Side-chain substitutions in a minibinder against a phage protein

The surface that the binder covered on its target, a phage protein, was built largely from strands, flanked by helices from near the two ends of the chain. It mixed aliphatic and aromatic side chains with charged groups of both signs.

Target sequence: MEVLYIETFTRAMKKKGITQGKAELDDYPLTIDLDNLFIVIGRDSFELAKIPGTKGGYRYFFLCPYCGRRCRKLYKRYLYFGCGTCQQIHKQTLNRSKTDCQYYWGLAIREARKIEPSYWPEKGYVDYDQFPSRPKRMRSNTYWRHYNRFCKYITKGIKLWLK

Starting minibinder, 80 residues: LRLYDGKITNDTILEIAKEQLDRAKDGDEIDKIDARRFIKFMMRVFTRRIKSLKKAGDEDAAKTLEKYLKEFEELLKEVQ

Here is the predicted structure of the unmutated complex.
Amino acid sequence: MEVLYIETFTRAMKKKGITQGKAELDDYPLTIDLDNLFIVIGRDSFELAKIPGTKGGYRYFFLCPYCGRRCRKLYKRYLYFGCGTCQQIHKQTLNRSKTDCQYYWGLAIREARKIEPSYWPEKGYVDYDQFPSRPKRMRSNTYWRHYNRFCKYITKGIKLWLK
Amino acid sequence: LRLYDGKITNDTILEIAKEQLDRAKDGDEIDKIDARRFIKFMMRVFTRRIKSLKKAGDEDAAKTLEKYLKEFEELLKEVQ
Repeated sequence: MEVLYIETFTRAMKKKGITQGKAELDDYPLTIDLDNLFIVIGRDSFELAKIPGTKGGYRYFFLCPYCGRRCRKLYKRYLYFGCGTCQQIHKQTLNRSKTDCQYYWGLAIREARKIEPSYWPEKGYVDYDQFPSRPKRMRSNTYWRHYNRFCKYITKGIKLWLK
Repeated sequence: LRLYDGKITNDTILEIAKEQLDRAKDGDEIDKIDARRFIKFMMRVFTRRIKSLKKAGDEDAAKTLEKYLKEFEELLKEVQ
């Protein structure tokens, strides 16, 4: 599953005349709740937004997990879904890839994996308090070096995430 | 997309969160991350609903949702 379209869910719900329900998409169980503005697909959850439609209903959008922008499509890249801008679906120069929060997020994860190879961020994005504990066999200044790089990359990623 | 019959009540949402917690207890770090994300997300949803109900003057419905918010808070503690 590489792309989610909001219309896949809203058209089916409108056709059945419901705004809440359980469903299945390509053998993935899911819960759709257009009233509380969420969709759960397996392990992934997606926040929605709605605005009034021109004919008295609502138009629904995903909220991008990275930037919070309303979007009709979510693209899977790496391990998470995001809008086309955040997932770099529209071809960009190398400079755009360096300003993307995912680039720095990936670099931070790489530093943490030098400490713990199975590392994965708990909050769905990297944060300062999620760096692994120092192994007893690792020298303190080696550990400190990886921690400093981790924090540097998180700071850069947060600036892109919040903007 | 195959839709099934079923109402999504506040109890249904709480049961989804409990399923995520149960998976996290026997699962890996990704399962724990997913459970925490869902529970925190539902806490935001219910907080918004409570604020809206209080603004509309429906304190009884707001109190009902506050009980669910408390349930989500307890589930979050269990994931950690």

All structures and binding effects described here came from computation rather than measurement. Each mutant was made from, and compared with, the best design up to that point, called the template. The first template was the starting design, which could not be placed on the target with confidence.

Mutant 1. Arg37 to Gln appeared to have no effect on predicted binding. The glutamine, in the binder's second helix, was modelled against target Trp161 and Leu162. The template offered no reliable arginine contacts for comparison, so the structures did not explain the tie. Arg37 was retained.

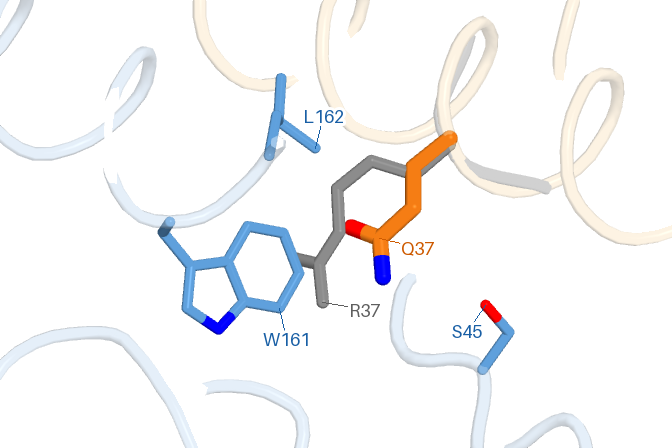
Arg37 to Gln, with the old side chain in gray (overlaid on the new pose), the new one in orange, and target Ser45, Trp161 and Leu162 in blue. Here and below, any dashes link polar atoms that lie close in one sampled model; only those that persist from model to model count as bonds in the text.

Mutant 2. The call for Ile30 to Glu was that predicted binding went down. The substitution put a charge in place of a hydrophobic side chain in the second helix. Neither design had a well-defined position on the target, so no contact could be blamed, and the template stood.

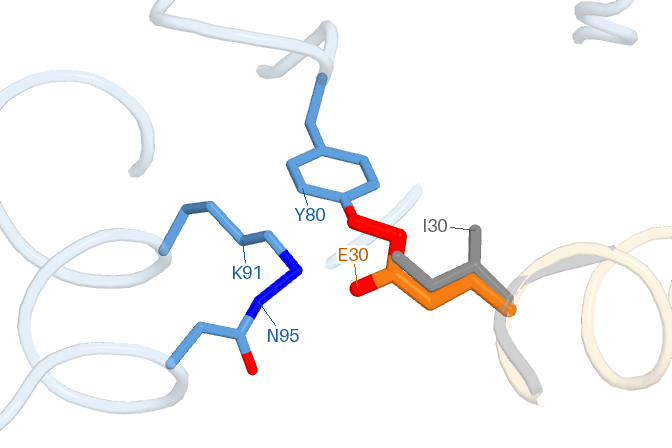
Ile30 to Glu near target Tyr80, Lys91 and Asn95, with the old binder overlaid on the new pose.

Mutant 3. Leu3 to Tyr was computed to be a probable impairment. Tyrosine brought a larger, more polar side chain to the binder's strand, but the docking was uncertain both before and after, leaving the cause unresolved. Leu3 was kept.

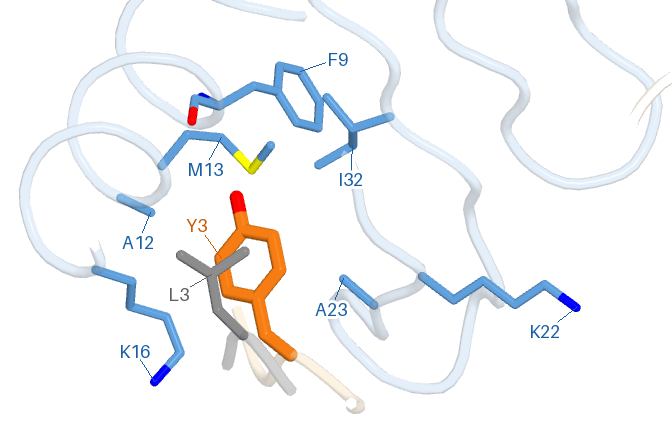
Leu3 to Tyr among target residues including Ala12, Met13, Lys16 and Ala23.

Mutant 4. With Lys7 to Glu and Gln20 to Phe together, predicted binding improved. The binder now took up a defined position. Phe20, in its first helix, lay against target Val40 and Ser45, while Glu7, in a loop, only grazed target Gln20. Covering the valine with an aromatic ring was a plausible source of the gain, but neither substitution was tested alone. Both entered the template.

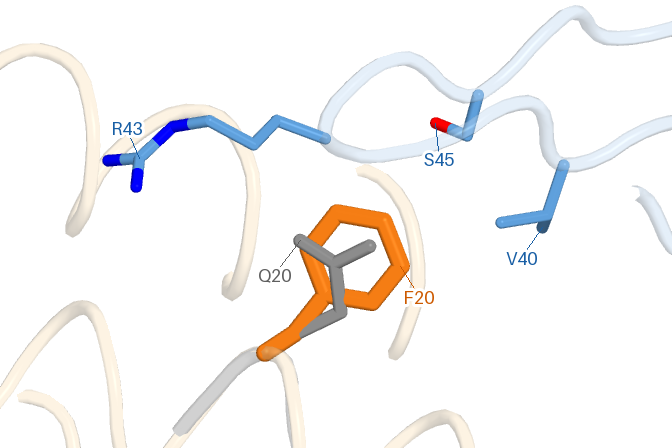
Gln20 to Phe near target Val40, Arg43 and Ser45, with the old binder overlaid on the new pose.

Mutant 5. Leu1 to Ile with Leu3 to Thr appeared to impair modelled binding. In the template, the terminal Leu1 had rested on target Thr8, Phe9, Ala12, Leu25 and Leu30. Binder Leu3 had met target Ala12, Met13 and Lys16, with a backbone hydrogen bond to the lysine. The mutant could no longer be placed reliably. Two β-branched side chains may have fitted this largely nonpolar patch poorly, though their effects could not be separated. Both leucines stayed.

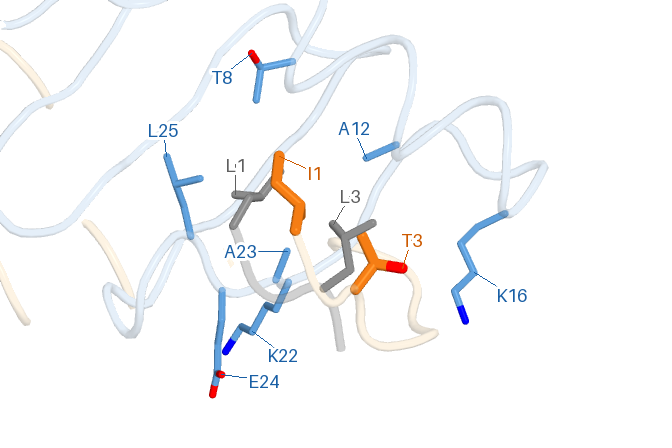
Leu1 to Ile and Leu3 to Thr beside target residues including Thr8, Ala12, Lys16 and Leu25.

Mutant 6. For Leu1 to Phe, the prediction was that binding stayed flat. Of the leucine's target partners, the ring kept only Thr8 and Leu25. Elsewhere, binder Leu3 and Ile30 reached target Ile18 and Leu79, respectively, while the first helix lost packing on target Phe38 and Ser45. These shifts may have cancelled, and the template was unchanged.

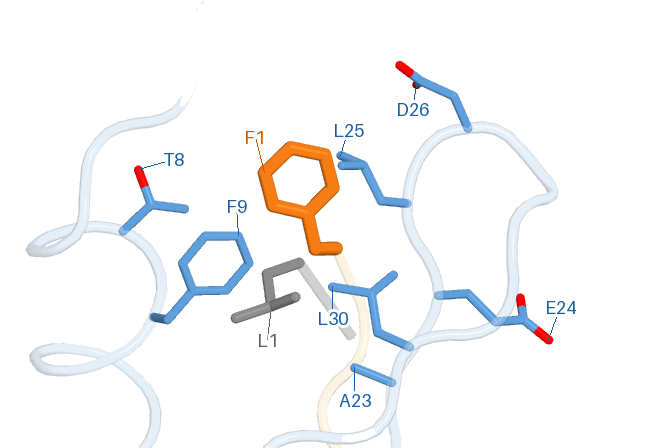
Leu1 to Phe beside target residues including Thr8, Phe9, Leu25 and Leu30.

Mutant 7. Asp5 to Ser was modelled as a probable wash. The aspartate, in the binder's strand, had formed a salt bridge with target Lys16, whereas serine found no lasting partner. Some packing on target Phe38 and Ser45 also disappeared. The salt bridge seemed dispensable, as ion pairs often are when water competes for both charges. The substitution was not adopted.

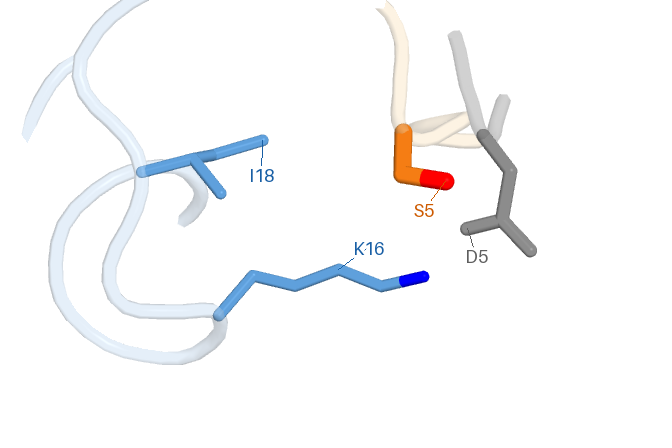
Asp5 to Ser beside target Lys16 and Ile18.

Mutant 8. In the case of Ile8 to Thr, predicted binding suffered. From its loop, isoleucine had covered target Gln20, Gly21, Lys22 and Thr31. Threonine kept the backbone hydrogen bond to target Gln20 but lay against only that residue and Asp33, and the salt bridge from binder Asp5 was lost as well. A smaller, more polar side chain probably covered these strands less well. Ile8 remained.

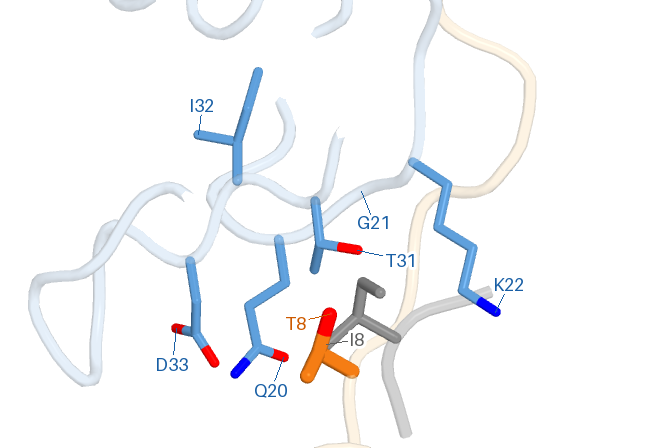
Ile8 to Thr over target residues including Gln20, Gly21, Lys22, Thr31 and Asp33.

Mutant 9. Ile16 to Met appeared to improve computed binding. This first-helix position kept its contact with target Thr31 and exchanged Phe38 for Val40. Binder Asp34 gained a salt bridge with target Arg43, although the polar links from binder Asp5 and Ile8 lapsed and Phe20 left target Val40. The flexible, unbranched methionine may have let the helices settle more comfortably on the strands. Met16 was carried forward.

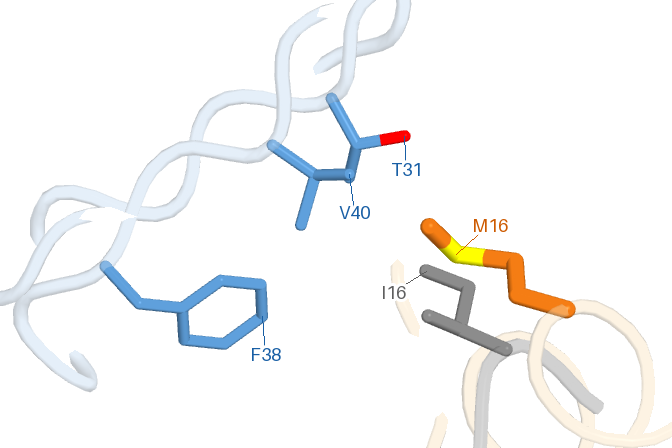
Ile16 to Met beside target Thr31, Phe38 and Val40.

Mutant 10. The call for Phe41 to Val was that predicted binding went up. The ring, on the second helix, had touched target Phe38, Ser45, Phe46 and Glu47, of which valine reached only Ser45 and Glu47. Among the shifts elsewhere, binder Asp31 formed a salt bridge with target Arg43, and binder Ile30 met target Leu79. The bulky ring may have propped the helix away from a better fit despite its wider contacts. This mutant became the template.

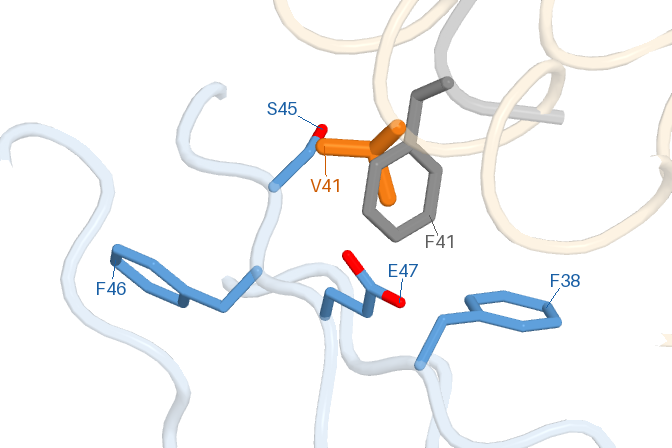
Phe41 to Val beside target Phe38, Ser45, Phe46 and Glu47.

Mutant 11. Asp34 to Phe was computed to be a probable improvement. In the current template this second-helix aspartate merely rested against target Arg43, no longer forming a salt bridge. Phenylalanine spanned target Arg43, Asp44 and Trp161, and binder Arg37 gained a salt bridge with that aspartate. An aromatic ring can pack well with both arginine and tryptophan, and removing a negative charge near target Asp44 may also have helped. Phe34 joined the template.

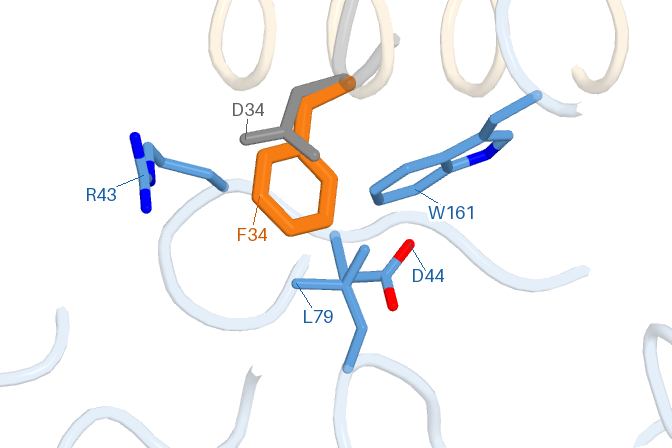
Asp34 to Phe near target Arg43, Asp44, Leu79 and Trp161, with the old binder overlaid on the new pose.

Mutant 12. As for Ile8 to Val combined with Arg37 to Gln, predicted binding was essentially unaffected. Valine retained the packing on target Gln20, Thr31 and Asp33 and added Gly21, but lacked the backbone hydrogen bond. Glutamine gave up the arginine's salt bridge with target Asp44 and its contacts with Tyr80 and Trp161, hydrogen bonding instead to the backbone of target Ser45. The exchanges apparently balanced, and neither substitution was kept.

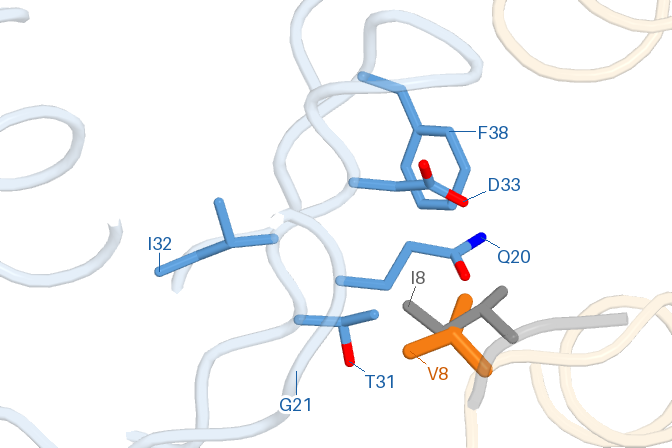
Ile8 to Val over target residues including Gln20, Gly21, Thr31 and Asp33.

Mutant 13. Ile30 to Glu, made this time on the current template, appeared to impair predicted binding severely. Isoleucine had lain against target Tyr125. Glutamate instead formed a salt bridge with target Arg43, as did binder Asp28, while binder Phe20 lost that arginine and Leu1 lost target Thr8 and Phe9. The new ion pairs probably could not repay the lost nonpolar packing, and another acid close to binder Asp28 and Asp31 may have added repulsion. Ile30 was retained.

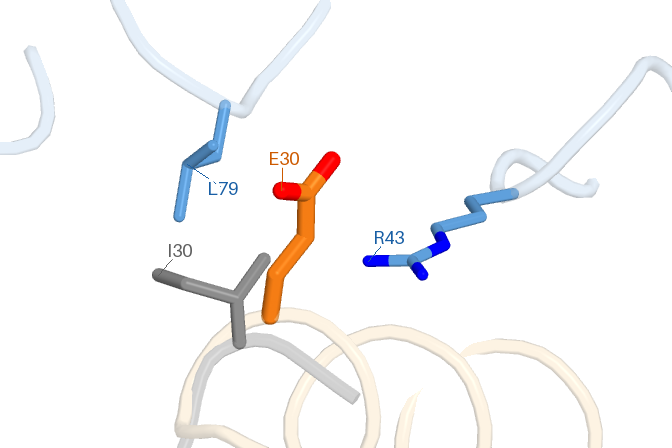
Ile30 to Glu near target Arg43 and Leu79, with the old binder overlaid on the new pose.

Mutant 14. For Leu1 to Gln, computed binding came out flat. Leucine had touched target Thr8, Phe9 and Ala23, whereas glutamine touched only Leu25. Binder Arg2 lost its backbone pairing with target Glu24, but binder Leu3 regained a hydrogen bond to target Lys16. Having accepted both an aromatic and a polar residue, the terminal position seemed undemanding. The template stood.

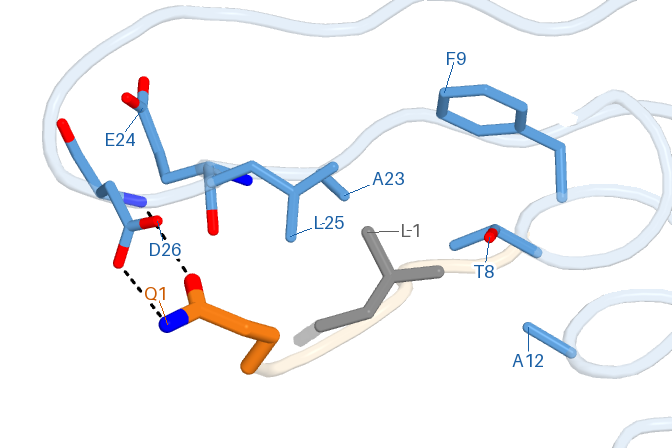
Leu1 to Gln beside target residues including Thr8, Phe9, Ala23, Glu24 and Leu25.

Mutant 15. Ile8 to Val alone was predicted to be a probable wash. Valine again covered target Gln20, Gly21, Thr31 and Asp33 without isoleucine's backbone hydrogen bond. Threonine, similar in shape, had kept that bond and fared worse, albeit on an earlier template. This suggested that nonpolar character mattered more here than either the bond or side-chain length. Ile8 stayed in place.

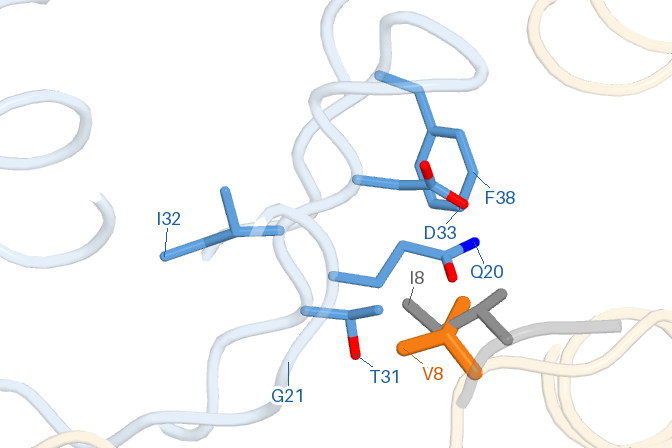
Ile8 to Val with target Gln20, Gly21, Thr31, Ile32, Asp33 and Phe38.

The best design was mutant 11, which carried Lys7 to Glu, Ile16 to Met, Gln20 to Phe, Asp34 to Phe and Phe41 to Val. Its predicted binding was far better than that of the starting design, and its interface was modelled with confidence.

Final sequence: LRLYDGEITNDTILEMAKEFLDRAKDGDEIDKIFARRFIKVMMRVFTRRIKSLKKAGDEDAAKTLEKYLKEFEELLKEVQ

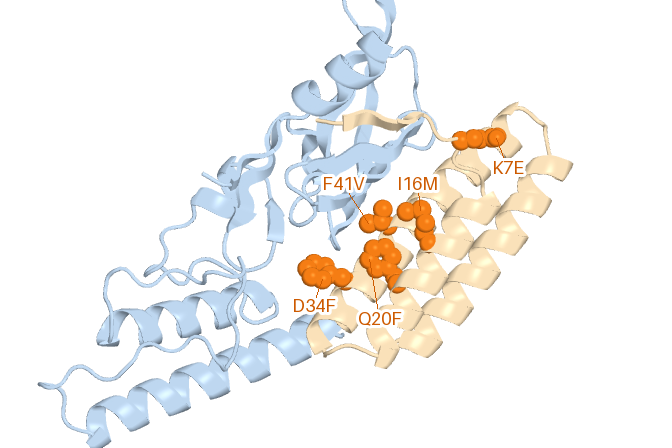
The final complex, with the target in pale blue, the binder in pale orange and the side chains that differ from the start as orange spheres.

The predictions favored a binder that paired a short strand with the backbone of target Lys22 and Glu24 and laid two helices across the neighboring surface. Near the strand, they favored leucine at binder position 3, facing target Ala12 and Met13, and isoleucine or valine at position 8, over target Thr31. On the helices, they favored a flexible methionine at 16, a small valine at 41, a hydrophobic residue at 30 beside target Tyr125, and an aromatic ring at 34 against target Arg43 and Trp161. Phenylalanine at 20 covered target Val40, although its benefit was seen only together with binder Glu7. Salt bridges from binder Asp31 to target Arg43, and from binder Arg44 and Arg48 to target Glu47, were present but never tested by substitution.

Binder positions 1, 5 and 37 tolerated the single substitutions made there. The predictions disfavored glutamate at 30 most strongly, and also threonine at 8, tyrosine at 3, and the combination of isoleucine at 1 with threonine at 3. Overall, they rewarded nonpolar side chains of suitable size more consistently than bulk or added salt bridges.